Mutating a minibinder against an Actinosynnema histidine kinase

The target, a histidine kinase from Actinosynnema or possibly one domain of it: MTLLIPLVNLERLTEATRYDTTSPALRGKLDLLVKQSADRLGMKIGLANFVMGATTHAIASHGADTGMIEAGIPAEWSFCSRVVLTGCDYTVTDATADPSWQDTPAVTVIGARSYAGVPLVAPNGQVVGAHCVVDSKRREFDAAELAHLRESAKEIMRVMQDYRSTTEG

The starting binder, 81 residues long: MKKIKKKIKKLKKQVDKLIEEMPELKKLSGMSPEELKEEAKIYFEKAGGDINVALYYAFKDVFKGNYKLEKKFVKKLVKNQ

Backbone model:
Amino acid sequence: MTLLIPLVNLERLTEATRYDTTSPALRGKLDLLVKQSADRLGMKIGLANFVMGATTHAIASHGADTGMIEAGIPAEWSFCSRVVLTGCDYTVTDATADPSWQDTPAVTVIGARSYAGVPLVAPNGQVVGAHCVVDSKRREFDAAELAHLRESAKEIMRVMQDYRSTTEG
Amino acid sequence: MKKIKKKIKKLKKQVDKLIEEMPELKKLSGMSPEELKEEAKIYFEKAGGDINVALYYAFKDVFKGNYKLEKKFVKKLVKNQ
Repeated sequence: MTLLIPLVNLERLTEATRYDTTSPALRGKLDLLVKQSADRLGMKIGLANFVMGATTHAIASHGADTGMIEAGIPAEWSFCSRVVLTGCDYTVTDATADPSWQDTPAVTVIGARSYAGVPLVAPNGQVVGAHCVVDSKRREFDAAELAHLRESAKEIMRVMQDYRSTTEG
Repeated sequence: MKKIKKKIKKLKKQVDKLIEEMPELKKLSGMSPEELKEEAKIYFEKAGGDINVALYYAFKDVFKGNYKLEKKFVKKLVKNQ
């Protein structure tokens, strides 16, 4: 069974669709937050991704060519899908040595090697995505670093509330 | 059996409705409505009888990482509840 079936939760997906992720003003604010996370942890790339049932979409990025990620990539290619699936922090010290990831386009094409990601949690408790840092080098992460990412994730979601539709649809 | 049969009928009707509302789903899938309904039925059984999961899985390859298209699809699913 693929990871996609557990990601299809209509209440979660509905919450994710309420946010205007295309606003340039929103993007400007969020890009600074993910940059701060990458800089703080000494990582090349910082991202905030919304994870749908089949695709992952970058709502903020620093340090990456995000053309493909901006349009969306298959959710199974994204480490952030594991964060959404479990609702928990997720780390990969070395994706090139990880059987779950070593043969995926995230590694073989994009060159991702280390990852740390934390949930983006909406006020209704739904996990709509992940905030993460990525690098092309092997990297271990400790609890304090994950705590910093979680603090940034809370700020990301606080900013997002100004761009959430309060009406259906 | 009767309950499952009614759910499969509802599933197939929702495939037709989604194709009508989003003609690009049929075009991009390269599948006939009948083929899409069979795909949805397979995933309905695998998903323990969840109609929304089955519909989602029938069209998953259409999205191909296209967030905008998937977002539109989710909105149609919610509206059709």

The target site combines a hydrophobic N-terminal stretch, including Ile5, Val8, Leu10 and Leu13, with a loop running from Met52 to Thr55 and a neighboring surface around His57, Ala71 and Pro74. The binder meets it mainly with its fourth and fifth helices. All structures and outcomes here come from computational prediction, and none has been measured in the lab.

K64R is expected to enhance affinity. Lys64, in the loop between those binder helices, makes no stable contact, whereas arginine lies against the target's Ala54 and Pro74 and forms a salt bridge with Glu76. Its broad, flat guanidinium group probably suits a surface offering both packing and charge. This mutant becomes the running best.

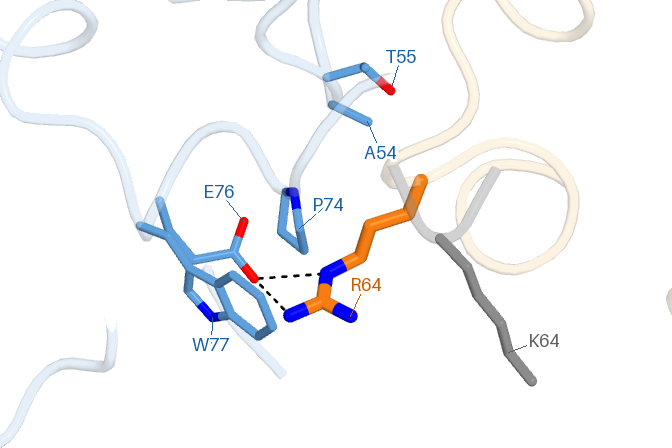
K64R beside target Ala54, Pro74, Glu76 and Trp77, with the old side chain gray, the new one orange and target residues blue. Here and below, any dashes link polar atoms that lie close in one sampled model; the text follows the consensus of the predictions, so the two can differ.

With E70Y, predicted binding is much weaker. Glu70, on the binder's fifth helix, packs against target Met52 and Ala54 and hydrogen bonds to the backbone of Gly53, Ala54 and Thr55, as well as the Thr55 side chain. The tyrosine mutant yields no reliable placement of the binder. Presumably a bulky ring cannot replace a carboxylate nestled against this loop.

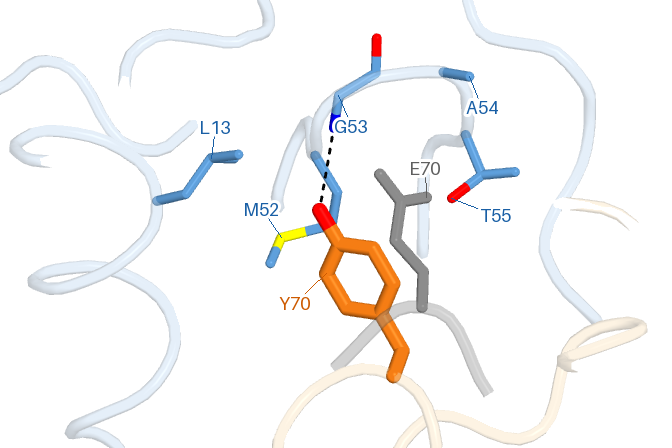
E70Y with target Leu13 and Met52 through Thr55.

Y56I leaves predicted affinity about the same. Tyr56, on the binder's fourth helix, touches target Val8, Leu13 and Gly53 and hydrogen bonds to the Gly53 backbone. Isoleucine retains only the packing with Val8 and Gly53. New hydrophobic contacts near the target's N-terminus may offset the losses, but the running best keeps its tyrosine.

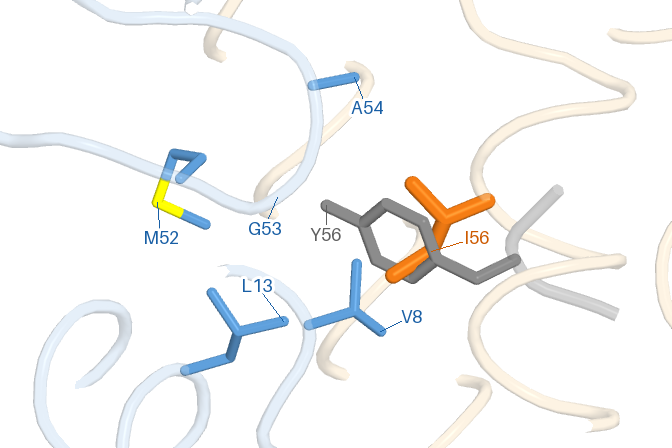
Y56I with target Val8, Leu13, Gly53 and Ala54.

L77Y is computed to be unfavorable. Both residues rest on target Leu10 from the binder's fifth helix, but with tyrosine, binder Gly65 and Asn66 lose their backbone hydrogen bonds to target Thr55. The larger ring may nudge the binder out of position.

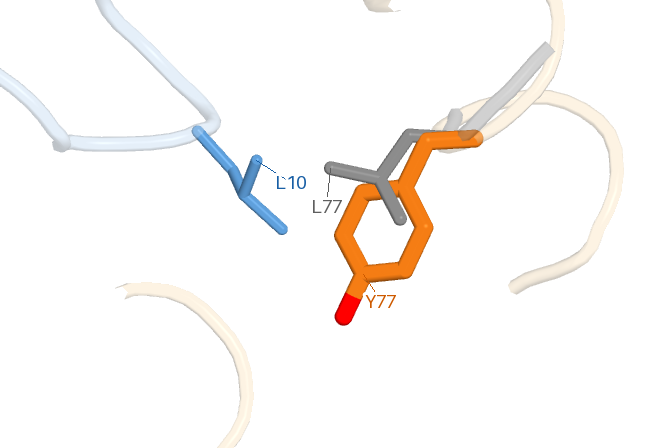
L77Y with target Leu10.

For Y43L, predicted binding hardly changes. Tyr43, on the binder's third helix, touches target Met1, while leucine finds no lasting partner. That contact at the very tip of the target chain seems to be worth little, and the mutation is not kept.

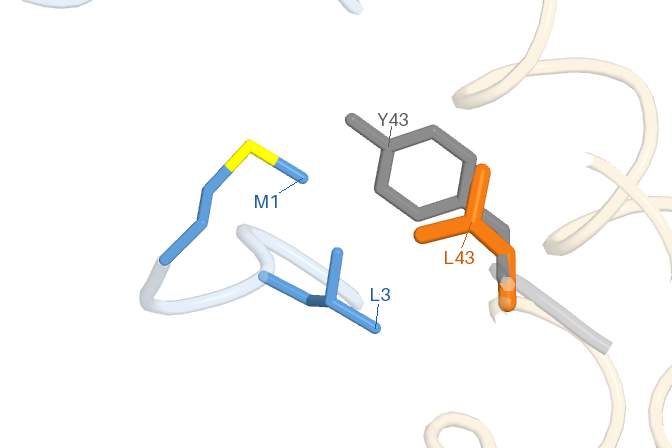
Y43L with target Met1 and Leu3.

Q81M is computed to be roughly neutral. The binder's terminal glutamine lies against target Leu10, and methionine only grazes it. A more hydrophobic side chain probably gains little at a chain end that is free to move, so Gln81 stays.

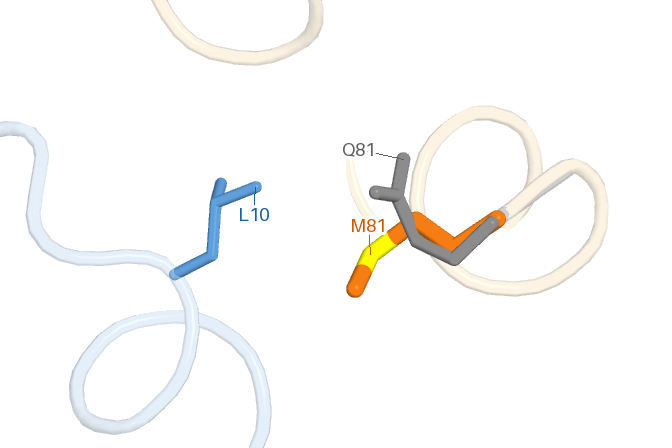
Q81M with target Leu10.

V74W is expected to reduce affinity sharply. Val74, on the binder's fifth helix, sits against target Leu13 and Thr17. Tryptophan keeps these partners and reaches Leu10 too, but binder Leu77 and Val78 lose their own hold on Leu10. The indole likely props apart surfaces that valine allows to meet.

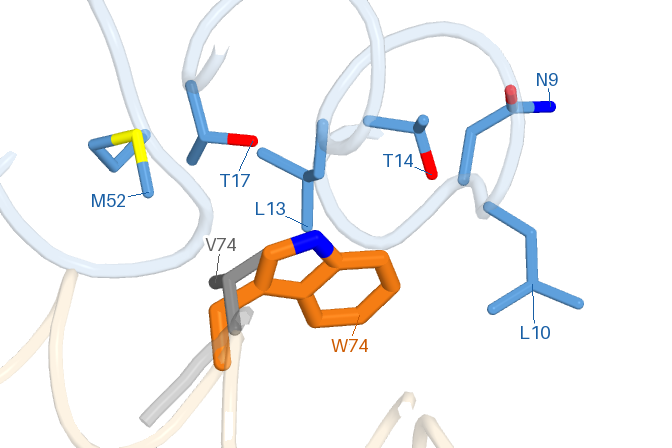
V74W with target Leu10, Leu13, Thr14 and Thr17.

R64Q makes predicted binding weaker. Shorter and uncharged, glutamine gives up arginine's packing on target Ala54 and Pro74 and the salt bridge to Glu76. Nearby binder backbone also loses hydrogen bonds to target Thr55. Since lysine likewise fails to settle here, arginine's shape probably matters along with its charge.

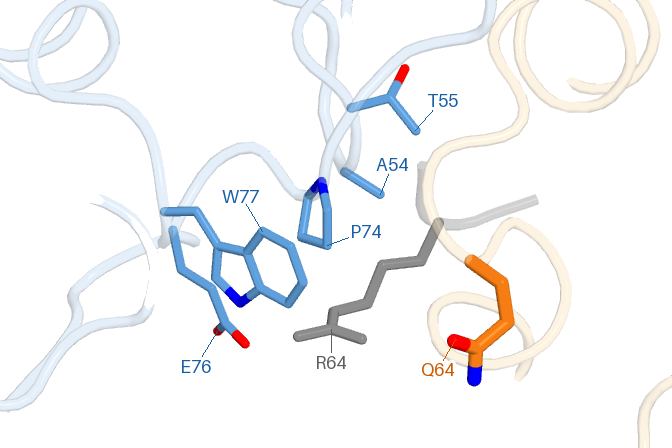
R64Q with target Ala54, Thr55, Pro74 and Glu76.

E70M is computed to be strongly unfavorable. Methionine packs against target Met52 and His57 but makes none of glutamate's hydrogen bonds to the loop. Hydrophobic contact appears to be poor compensation for leaving those polar groups without their partner.

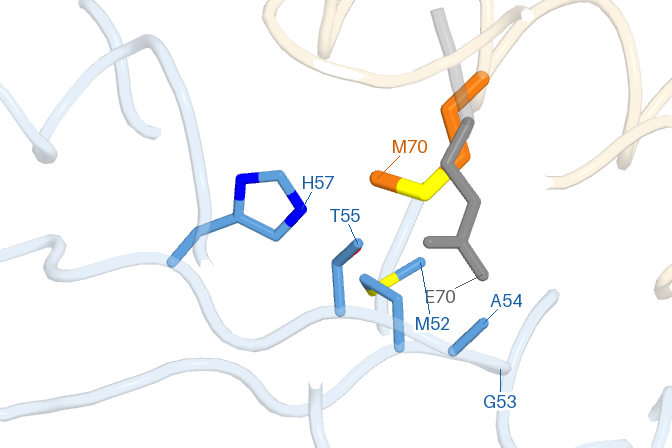
E70M with target Met52 through Thr55 and His57.

Predicted binding is also far weaker with E70L. Leucine touches only target Met52, the glutamate's hydrogen bonds disappear, and the binder shifts, pulling its Phe63 off target Ala54 and its Arg64 off Pro74. This suggests that the carboxylate helps position the surrounding interface.

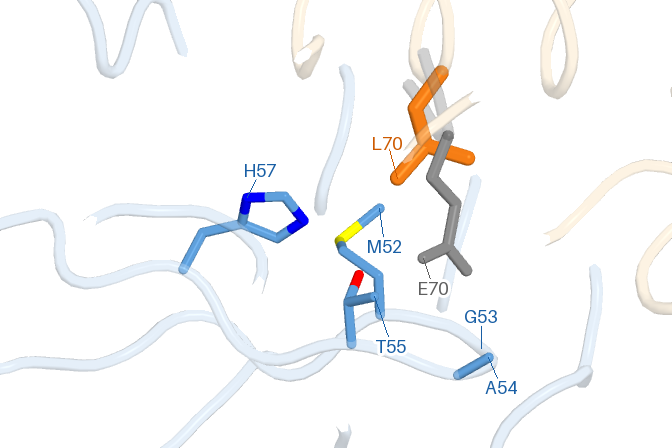
E70L with target Met52 through Thr55 and His57.

Y57F has little effect on expected affinity. Tyr57, on the binder's fourth helix, lies along target Leu3, Leu4 and Ile5 and hydrogen bonds to the backbone of Leu4 and Ile5. Phenylalanine lacks the hydroxyl and instead packs against Leu4, Ile5 and Val8. The ring alone seems sufficient, though tyrosine remains in the running best.

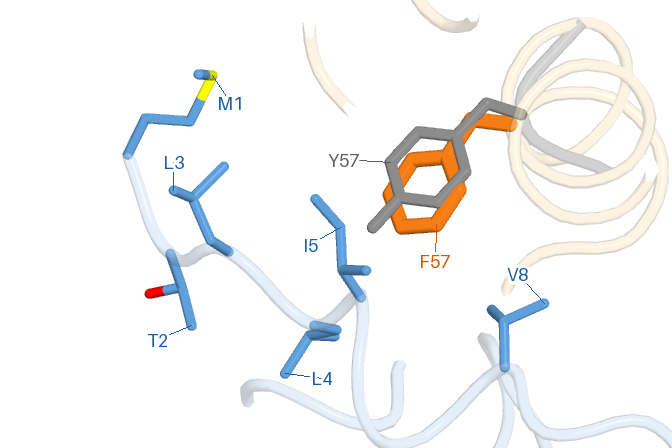
Y57F with target Leu3, Leu4, Ile5 and Val8.

E70D is expected to reduce affinity. Aspartate preserves the contact with target Met52 and the hydrogen bonds to Ala54 and Thr55, but loses the bond to the Gly53 backbone and the packing on Ala54. The penalty is milder than with tyrosine, methionine or leucine, suggesting that the carboxylate matters most and glutamate's extra methylene places it better.

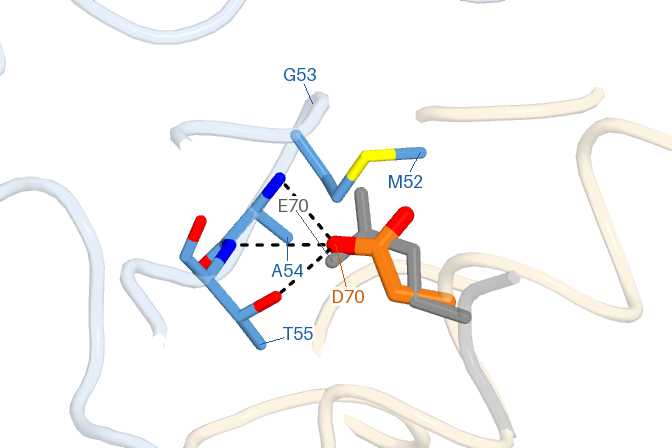
E70D with target Met52, Gly53, Ala54 and Thr55.

With Y67P, predicted binding is stronger. Tyr67, near the start of the binder's fifth helix, packs against target Met52 and His57, hydrogen bonds to Thr21 and makes a backbone bond with Ala71. Proline gives up those bonds and sits against His57 and Ala71. Binder Val53 gains contact with target Ile5 and Val8, and binder Tyr56 with Ala54, although the Arg64 salt bridge is lost. Proline often suits a helix's first turn, and its compact, rigid ring may let the binder seat better. The running best now carries K64R and Y67P.

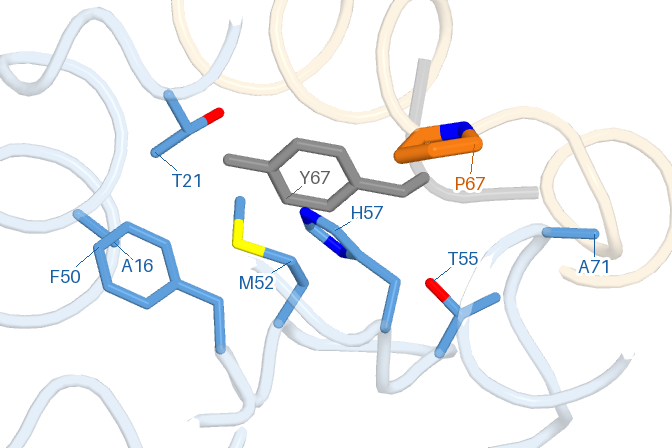
Y67P with target Thr21, Met52, His57 and Ala71.

F63M is computed to be highly unfavorable. Phe63, at the end of the binder's fourth helix, now only brushes target Ala54 and Thr55, and methionine actually packs against Ala54. The Arg64 salt bridge returns, but that arginine leaves target Trp77, and binder Gly65 loses its backbone bond to target Gly72. The local contacts do not explain so large a penalty; perhaps the phenyl ring supports the binder's own loop.

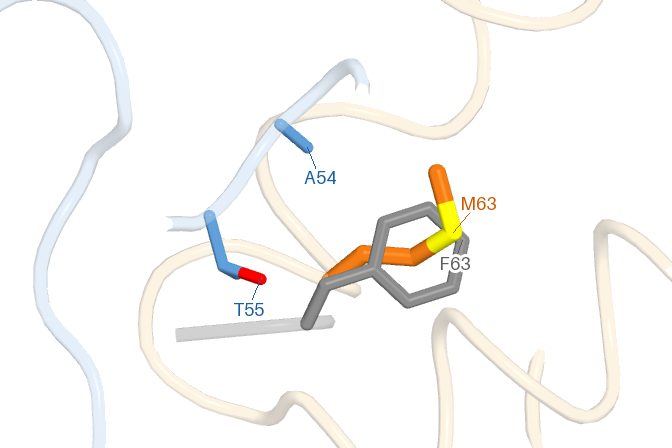
F63M with target Ala54 and Thr55.

K3E leaves predicted binding essentially unchanged. Neither lysine nor glutamate engages the target from this spot on the binder's first helix, which probably explains why reversing the charge matters so little. The mutation is not carried forward.

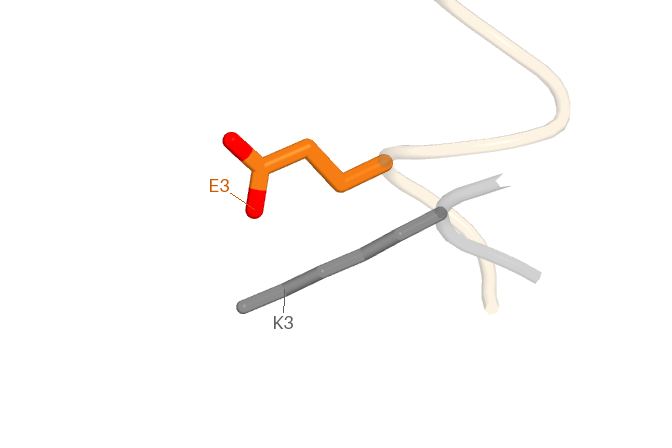
K3E, with no target residue close enough to draw.

G65A is expected to reduce affinity greatly. Gly65, in the binder's loop, makes a backbone-to-backbone hydrogen bond with target Gly72. Alanine has no stable contact, and binder Arg64 and Pro67 also come away from target Trp77 and His57, respectively. The loop may need a backbone conformation that glycine adopts easily and a methyl group disfavors.

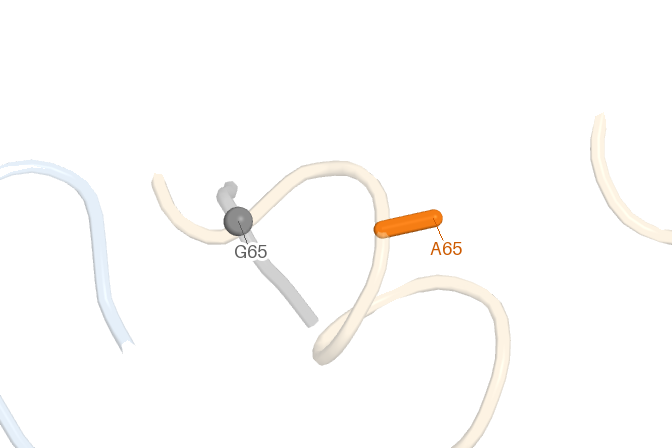
G65A, with the old binder laid onto the new pose and no target residue close enough to draw.

The best design overall carries K64R and Y67P. Its interface is confidently modelled, and its predicted binding is stronger than that of the starting binder.

Its sequence: MKKIKKKIKKLKKQVDKLIEEMPELKKLSGMSPEELKEEAKIYFEKAGGDINVALYYAFKDVFRGNPKLEKKFVKKLVKNQ

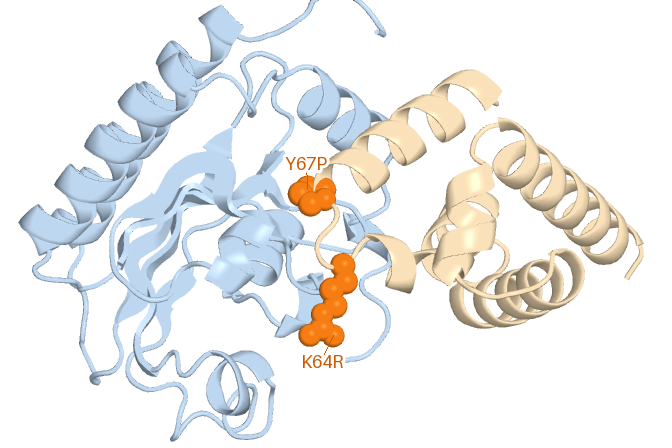
The whole final complex, with the target pale blue, the binder pale orange and the side chains that differ from the start as orange spheres.

Against this target, the predictions favor a carboxylate that reaches the Gly53 to Thr55 loop, best supplied by glutamate at binder position 70. Around it they favor phenylalanine at 63, arginine at 64 against target Pro74 and Trp77, glycine at 65 to meet the target's Gly72 backbone, and proline at 67 against target His57 and Ala71. Modest aliphatic side chains, valine at 74 and leucine at 77, suit the target helix bearing Leu10, Leu13 and Thr17. Binder positions 56 and 57 cover the hydrophobic surface around target Val8 and can apparently spare their hydroxyls, while 3, 43 and 81 tolerate the substitutions tried. The changes to avoid, on these predictions, are removing or shortening the carboxylate at 70, putting large aromatics at 74 or 77, and disturbing residues 63 to 65, even where a new side chain appears to add contact.